Client: My target is a putative lipoprotein from Alphaproteobacteria: MSIDIPTFLPEDYFDRQLAAFGMFIDRFGTVQRQFRVTIDGRRTDDGFILDEYFVYDDGALETRQWIVTACGDGLYRGECADVLGHATGRLTDNVLSWHYKFNLPMFGRKVTVLFDDVMALQDGSVMVNRAKVSKWGILLGEVLITFRPVS

The starting design is a 90-residue minibinder: DLASELISLIGLLDAELAKTGVVSDDMADGMYFVLRNFAKGIEHGVLSDKEIEDIKSALKNSETFKRVKANQDEYAKKYPGLKEYIALVN

The two are predicted to dock like this:
């Protein structure tokens, strides 16, 4: 029963519409924010594109687009308007890890924070992402997101 | 741990202040983070009495903190609960 870890092919997994539900949990374990994301993903010649549509629990709306390039040998590069430079991704088995700096809206302005994401495809089609959000070398909190295909 | 992280951040903010001479928006955000997490650390019982005193001492000796405190009426417009958090340092 230890062999049921799925093969994760991000280009294939993200070539579809996904629904995601997430929350930001601060360092004290308090859920500070919750959100839903509709994701329109499509494969491209050299990777995939994600159009993300956020609805937050306070009614705020946000859109993001990720352009992801598969660089070979399990390496990925992500580009997004709010990312400084690019995101670096590495796929090992069913886990896609990301490292990037992101301009996050806080206190009425954009604040640069560091994201370290771990995306793990679970049995079937559910994917779980845990992101650590840090600044000044200090953990601010974590984002937990679950993804599933829209049926 | 929380205490060492907050004390280190106070030092980083003070080093930046010494270099620039002004409290930037990023530095004010940083001091607010220190103050809020100090308050929350006390509330959640994750700071020892020694750690609380160490953080208070670091804050009382911080030029960044002194400037934020001196202008707390203005900063409080942006930072929820700021005045209450500052009051914990006394």
């Amino acid at each position: 029963m230890s062999i049921d870890i799925p093969t994760f092919l991000p280009e294939d997994y993200f070539d579809r519409q996904l629904a995601a539900f997430g929350m930001f949990i601060d360092r004290f374990g308090t859920v500070q924010r919750q959100f839903r994301v509709t994701i329109d993903g499509r494969r491209t010649d050299d990777g995939f594109i994600l159009d993300e549509y956020f609805v937050y629990d306070d009614g705020a709306l946000e859109t993001r687009q990720w352009i992801v390039t598969a660089c070979g040998d399990g390496l990925y590069r992500g580009e997004c308007a709010d990312v400084l430079g690019h995101a670096t991704g590495r796929l090992t088995d069913n886990v896609l890890s990301w490292h990037y700096k992101f301009n996050l809206p806080m206190f009425g302005r954009k604040v640069t924070v560091l994201f370290d994401d771990v995306m793990a495809l679970q049995d079937g089609s559910v994917m779980v992402n845990r992101a650590k959000v840090s600044k000044w070398g200090i953990l601010l909190g974590e984002v937990l997101i679950t993804f599933r295909p829209v049926s | 741990d929380l205490a060492s992280e907050l004390i280190s951040l106070i030092g980083l903010l003070d080093a930046e202040l010494a270099k620039t001479g002004v409290v930037s928006d990023d530095m004010a955000d940083g001091m607010y983070f220190v103050l809020r997490n100090f308050a929350k650390g006390i509330e959640h019982g994750v700071l020892s009495d020694k750690e609380i005193e160490d953080i208070k001492s670091a804050l009382k000796n911080s030029e960044t903190f002194k400037r934020v405190k001196a202008n707390q009426d203005e900063y409080a417009k942006k930072y929820p609960g700021l005045k209450e958090y500052i009051a914990l340092v006394n």

How does it sit?

Consultant: Mainly on its first two helices. Binder residues Glu5, Asp26 and Asp29 form salt bridges with the target's Arg27, Arg109 and Lys135, while the binder's Leu9 and Phe33 cover a hydrophobic patch around target Trp136 and Ile138. All structures and binding outcomes here are computational predictions, not experimental measurements.

Client: Round one puts methionine in place of both Asp25 and Asp26 in helix 2. Asp25 packs against target Arg109 and makes a backbone hydrogen bond to it; Asp26 bridges to target Arg109 and Lys135. What happens?

Consultant: The calculation disfavors it, so the start remains the parent, the design being built on. Met25 keeps only the packing, and Met26 just grazes target Arg109 and Trp136. Neutral side chains probably serve this basic patch poorly.

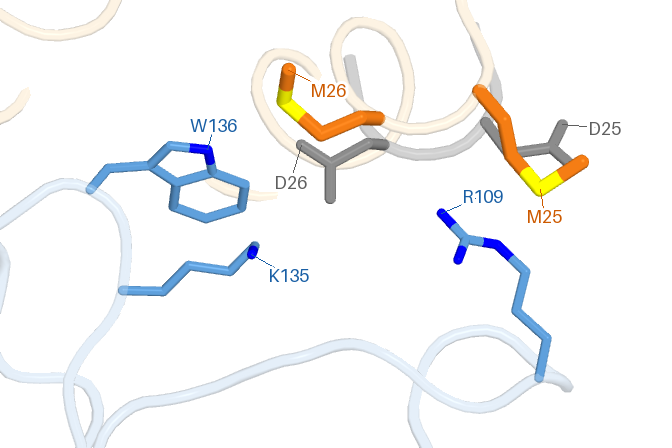
Methionine in place of Asp25 and Asp26, with old side chains gray, new ones orange, and target Arg109, Lys135 and Trp136 blue. Each close-up shows one of several predicted models, with close polar atoms joined by dashes; the text counts only contacts that most of the models share.

Client: Round two tries glutamate in place of Asp29 and tyrosine in place of Phe33, both in helix 2. Asp29 touches target Phe107 and pairs with Arg109; Phe33 rests on target Trp136, Ile138 and Leu140.

Consultant: This pair is disfavored. Glu29 keeps the salt bridge but shifts onto target Val111 and Trp136, and binder Lys78 leaves target Phe107. Tyr33 keeps its packing and adds hydrogen bonds to target Arg27 and the Leu139 backbone. The contacts don't readily explain the decline.

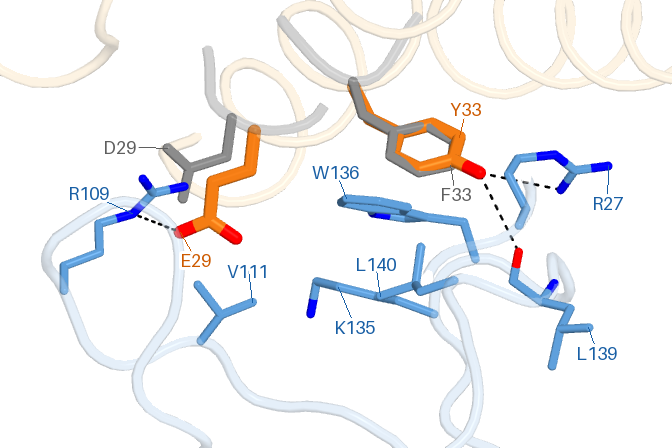
Tyrosine in place of Phe33 and glutamate in place of Asp29, with target residues including Arg27, Arg109, Trp136 and Leu139.

Client: Round three has histidine in place of Phe33 on that hydrophobic patch, and glutamine in place of Lys40, which meets target Phe28 from helix 2.

Consultant: It is also disfavored. Gln40 still reaches target Phe28, but His33 loses target Ile138. A polar ring may suit this greasy surface less well, though neither substitution is tested alone.

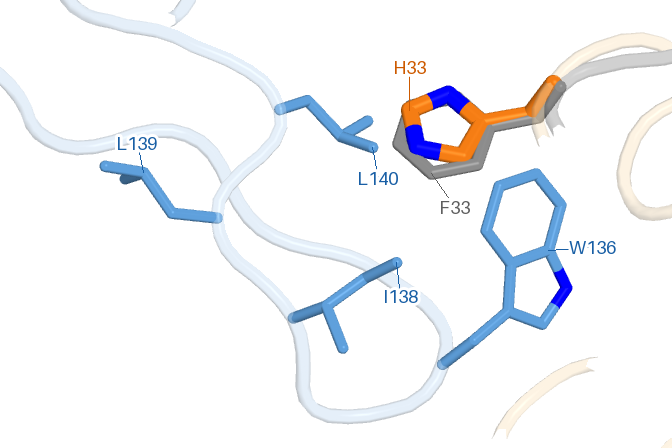
Histidine in place of Phe33, beside target Trp136, Ile138, Leu139 and Leu140.

Client: What about round four, with serine in place of Asp25 and proline in place of Asp26, the acids facing target Arg109 and Lys135?

Consultant: The calculation strongly disfavors it. Both new residues hardly reach the target, and the salt bridges from position 26 vanish. That loss is a likely cause, and proline may also constrain the backbone awkwardly.

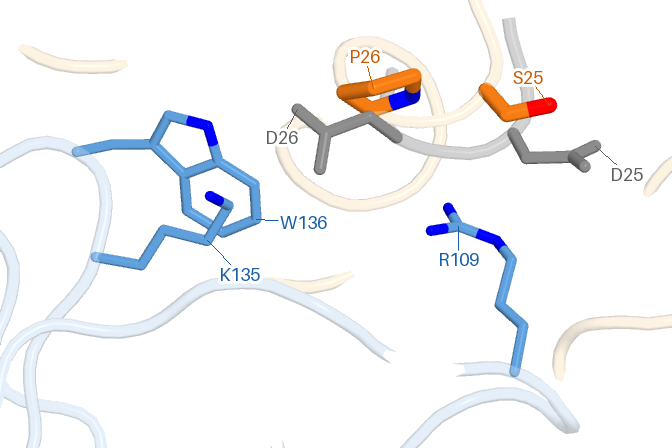
Proline in place of Asp26 and serine in place of Asp25, near target Arg109, Lys135 and Trp136.

Client: Round five puts isoleucine in place of Phe33 on the hydrophobic patch, and aspartate in place of Lys78. That helix 4 lysine touches target Phe107 and sits near Arg109.

Consultant: This is favored and becomes the parent. Ile33 packs against target Lys135, Ile138 and Leu140, while Asp78 makes little contact. Binder Leu13 and Asp26 now engage target Trp136, though Asp29 leaves target Phe107. The smaller hydrophobe may let the helices settle, and removing the lysine may relieve charge repulsion; their contributions can't be separated.

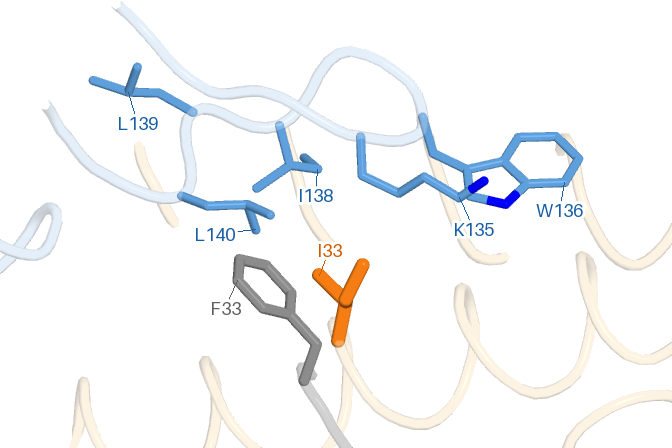
Isoleucine in place of Phe33, among target Lys135, Trp136, Ile138, Leu139 and Leu140.

Client: Round six brings tyrosine in place of Glu5 and tryptophan in place of Gly41. Glu5, in helix 1, pairs with target Arg27 and touches Ile138; Gly41, in helix 2, skims target Phe28.

Consultant: It is heavily disfavored. The prediction finds no reliable placement for the binder, so new contacts can't be described. Losing a salt bridge and adding bulk where there was only glycine are both plausible causes.

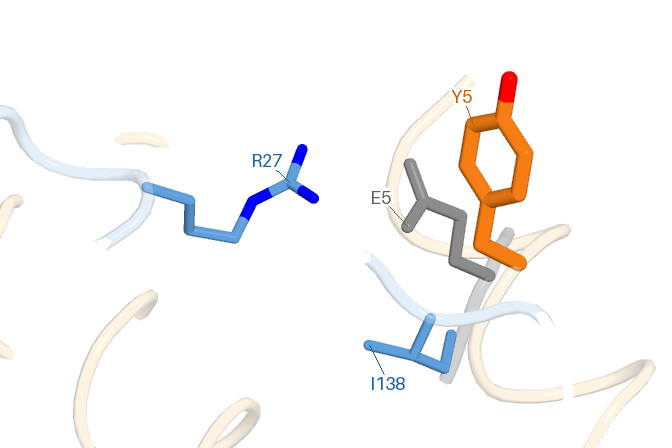
Tyrosine in place of Glu5, with target Arg27 and Ile138.

Client: Round seven uses glutamate in place of Asp25 and tyrosine in place of Asp26. In this parent, Asp25 still meets target Arg109, while Asp26 bridges to target Lys135 and has packing and a backbone hydrogen bond with Trp136.

Consultant: The calculation disfavors this by a wide margin. Glu25 trades its backbone hydrogen bond for a salt bridge to target Arg109, and binder Asp29 loses target Val111. Tyr26 keeps the contacts with target Trp136 but merely leans on Lys135. An ion pair next door apparently doesn't replace the one at position 26.

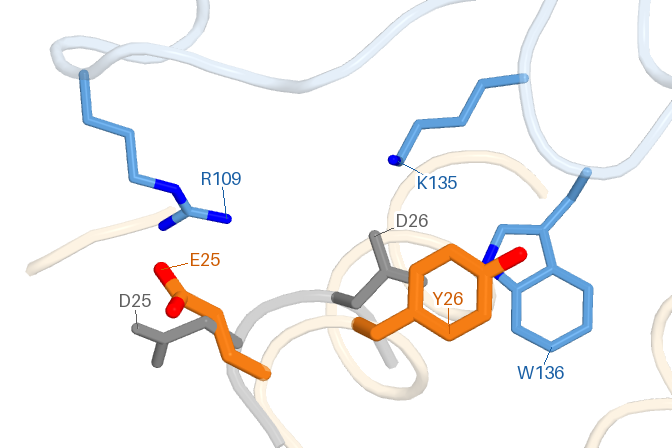
Tyrosine in place of Asp26 and glutamate in place of Asp25, facing target Arg109, Lys135 and Trp136.

Client: And round eight, with tryptophan in place of both Asp25 and Asp26, against those same target residues?

Consultant: Again strongly disfavored. Trp25 lies against target Arg109, Trp26 scarcely reaches target Trp136, and neighboring contacts reshuffle. Large rings seem a poor exchange for the lost charge pairing.

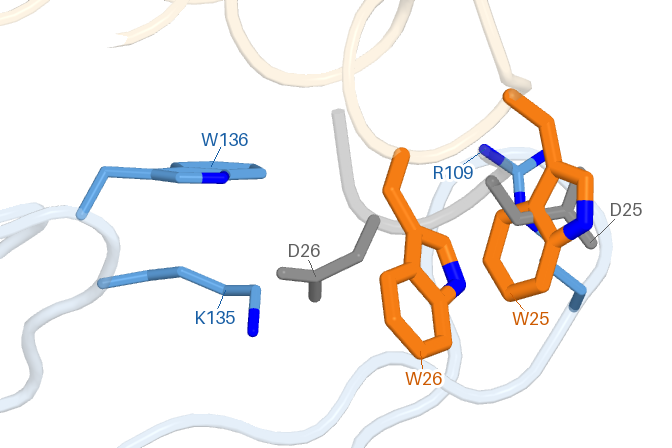
Tryptophan in place of Asp25 and Asp26, with target Arg109, Lys135 and Trp136.

Client: Round nine has tryptophan in place of Met27, in helix 2, and leucine in place of Asp78. Met27 only brushes target Trp136, and Asp78 does likewise with target Phe107 and Arg109.

Consultant: The calculation is essentially indifferent, and the parent stays. Both new side chains remain at the fringe, which suggests position 78 doesn't need a negative charge.

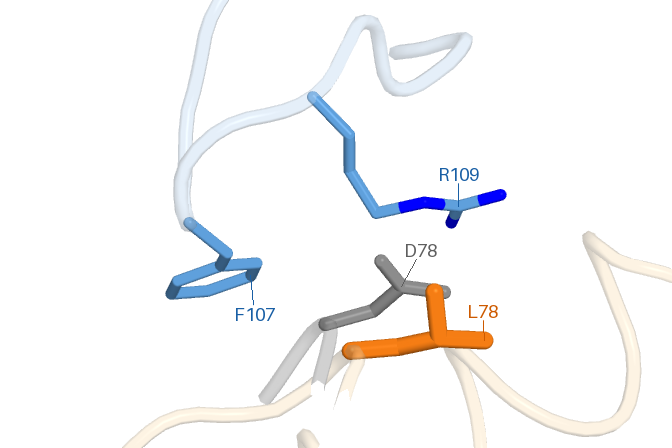
Leucine in place of Asp78, near target Phe107 and Arg109.

Client: Round ten puts serine in place of Leu9 and proline in place of Val46. Leu9, in helix 1, rests on target Trp136 and Ile138; Val46, in a loop, grazes target Phe28.

Consultant: The pair is favored and carried forward as the new parent. Ser9 hydrogen-bonds to the backbone of target Trp136 and still touches Ile138, while Pro46 settles against target Phe28. Binder Leu6 and Leu12 gain packing, and Glu5 bonds to the backbone of target Leu139, although a few other contacts drop away. A small polar residue may let helix 1 sit closer, but the proline could matter too.

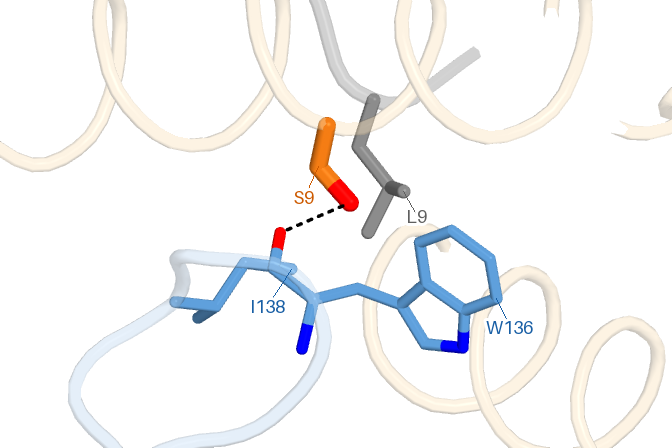
Serine in place of Leu9, beside target Trp136 and Ile138.

Client: Round eleven tries phenylalanine in place of Glu16, which touches target Trp136 from helix 1, and tyrosine in place of Asp26, which pairs with target Lys135 and hydrogen-bonds to Trp136.

Consultant: It is sharply disfavored. Both rings pack against target Trp136, but Tyr26 gives up the salt bridge and the side-chain hydrogen bond. As in round seven, the missing aspartate is the likeliest explanation.

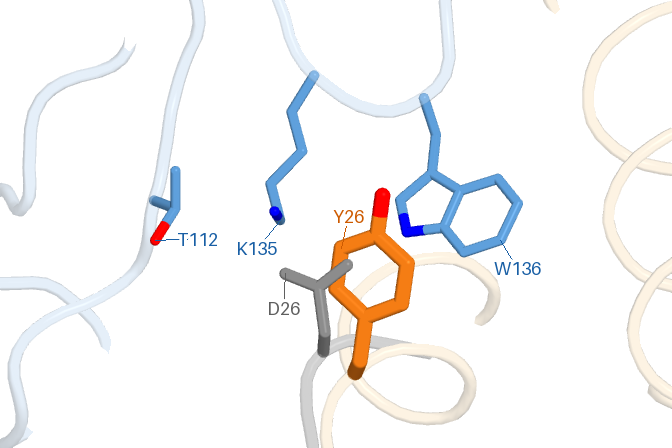
Tyrosine in place of Asp26, with target Thr112, Lys135 and Trp136.

Client: Round twelve has serine in place of that same Asp26, plus arginine in place of Asn37, a helix 2 residue in marginal contact with target Arg27, Phe28, Ile138 and Leu140.

Consultant: The calculation strongly disfavors it and yields no trustworthy arrangement of the complex. Possible reasons are that target Lys135 loses its acidic partner and that a positive charge lands near target Arg27.

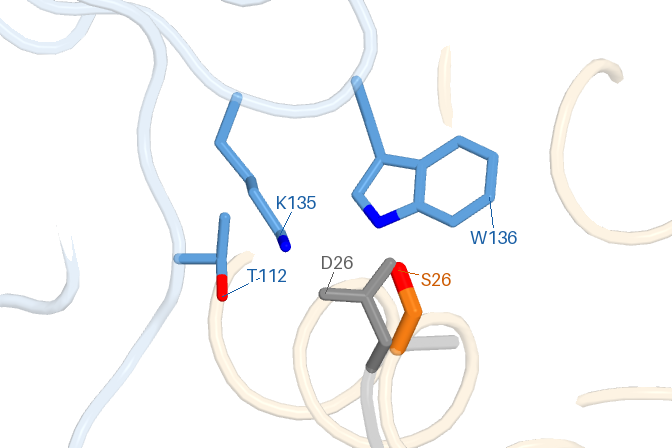
Serine in place of Asp26, with target Thr112, Lys135 and Trp136.

Client: Round thirteen puts aspartate in place of Leu2 and phenylalanine in place of Asp29. Leu2, in helix 1, lies against target Arg27 and Phe28; Asp29 bridges to target Arg109 and touches Val111.

Consultant: This is heavily disfavored. Asp2 gains a salt bridge to target Arg27, but both it and binder Pro46 are off target Phe28. Phe29 packs against target Met106, Val111 and Lys135, leaving binder Asp78 to pair with target Arg109. The new ion pairs apparently don't make up for the original packing and salt bridge.

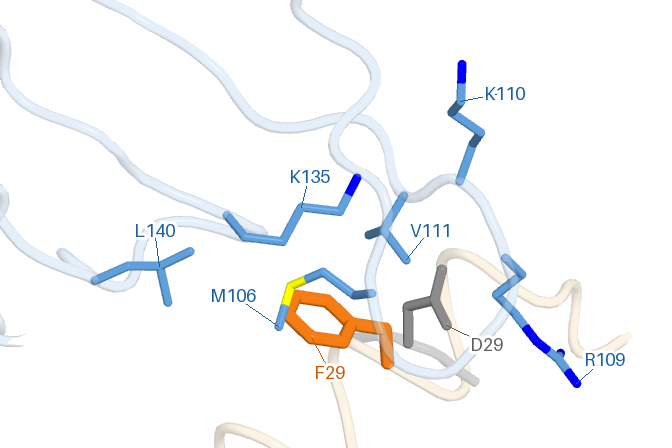
Phenylalanine in place of Asp29, with target residues including Met106, Arg109, Val111 and Lys135.

Client: Round fourteen has phenylalanine in place of Leu2, on target Arg27 and Phe28, and arginine in place of Glu5, which engages target Arg27 and the Leu139 backbone.

Consultant: The calculation disfavors it by a large margin. Phe2 keeps the leucine's contacts, whereas Arg5 loses both partners and only skims target Gly137. Reversing the charge opposite an arginine is the more probable cause.

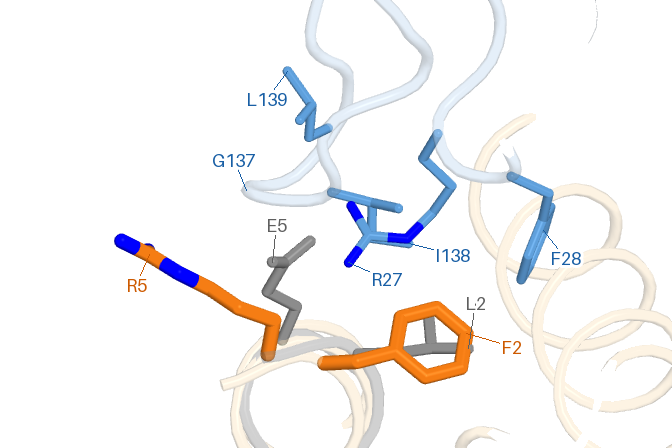
Arginine in place of Glu5 and phenylalanine in place of Leu2, with target Arg27, Phe28, Gly137, Ile138 and Leu139.

Client: Round fifteen tries tyrosine in place of Leu13 and asparagine in place of Met27. Both now pack against target Trp136, from helices 1 and 2 respectively.

Consultant: It is disfavored. Tyr13 stays on that tryptophan, but Asn27 nearly loses touch, and binder Asp26 loses its backbone hydrogen bond to it. The ring may prefer less polar neighbors here.

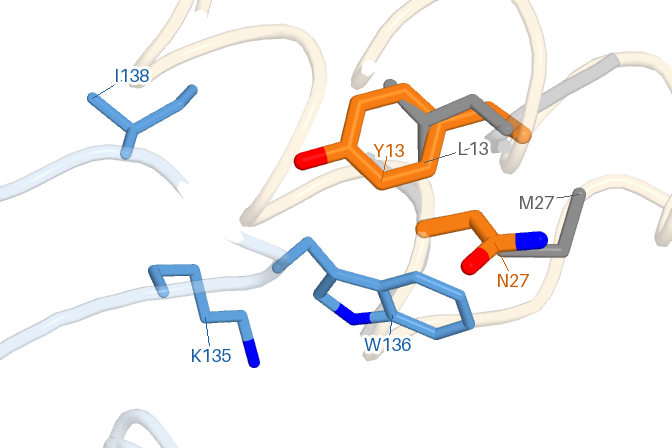
Tyrosine in place of Leu13 and asparagine in place of Met27, near target Lys135, Trp136 and Ile138.

Client: Which design ranks best overall?

Consultant: The one from round ten, carrying Ser9, Ile33, Pro46 and Asp78. The calculation favors it greatly over the start: DLASELISSIGLLDAELAKTGVVSDDMADGMYIVLRNFAKGIEHGPLSDKEIEDIKSALKNSETFKRVKANQDEYAKDYPGLKEYIALVN

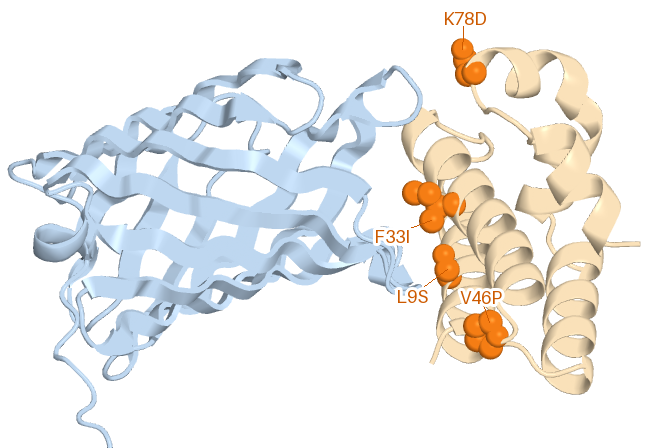
The final complex, with the target pale blue, the binder pale orange and side chains that differ from the start as orange spheres.

Client: So what does this target want from a binder?

Consultant: Substitutions come in pairs throughout, so preferences at single positions are inferences. The predictions favor acids facing the target's basic residues: binder Glu5 opposite Arg27, Asp29 opposite Arg109, and especially Asp26 opposite Lys135. Every variant replacing Asp26 is disfavored.

They also favor nonpolar packing around the target's aromatic residues, with binder Leu12, Leu13 and Met27 on Trp136, and binder Leu2 and Pro46 on Phe28. Beside target Ile138, they favor an aliphatic side chain at binder position 33 and a small hydrogen-bonding one at position 9. Peripheral position 78 appears to accept aspartate or leucine.

The predictions argue against trading the key acids for bulky rings, placing positive charge near the target's arginines, and putting polar rings at position 33.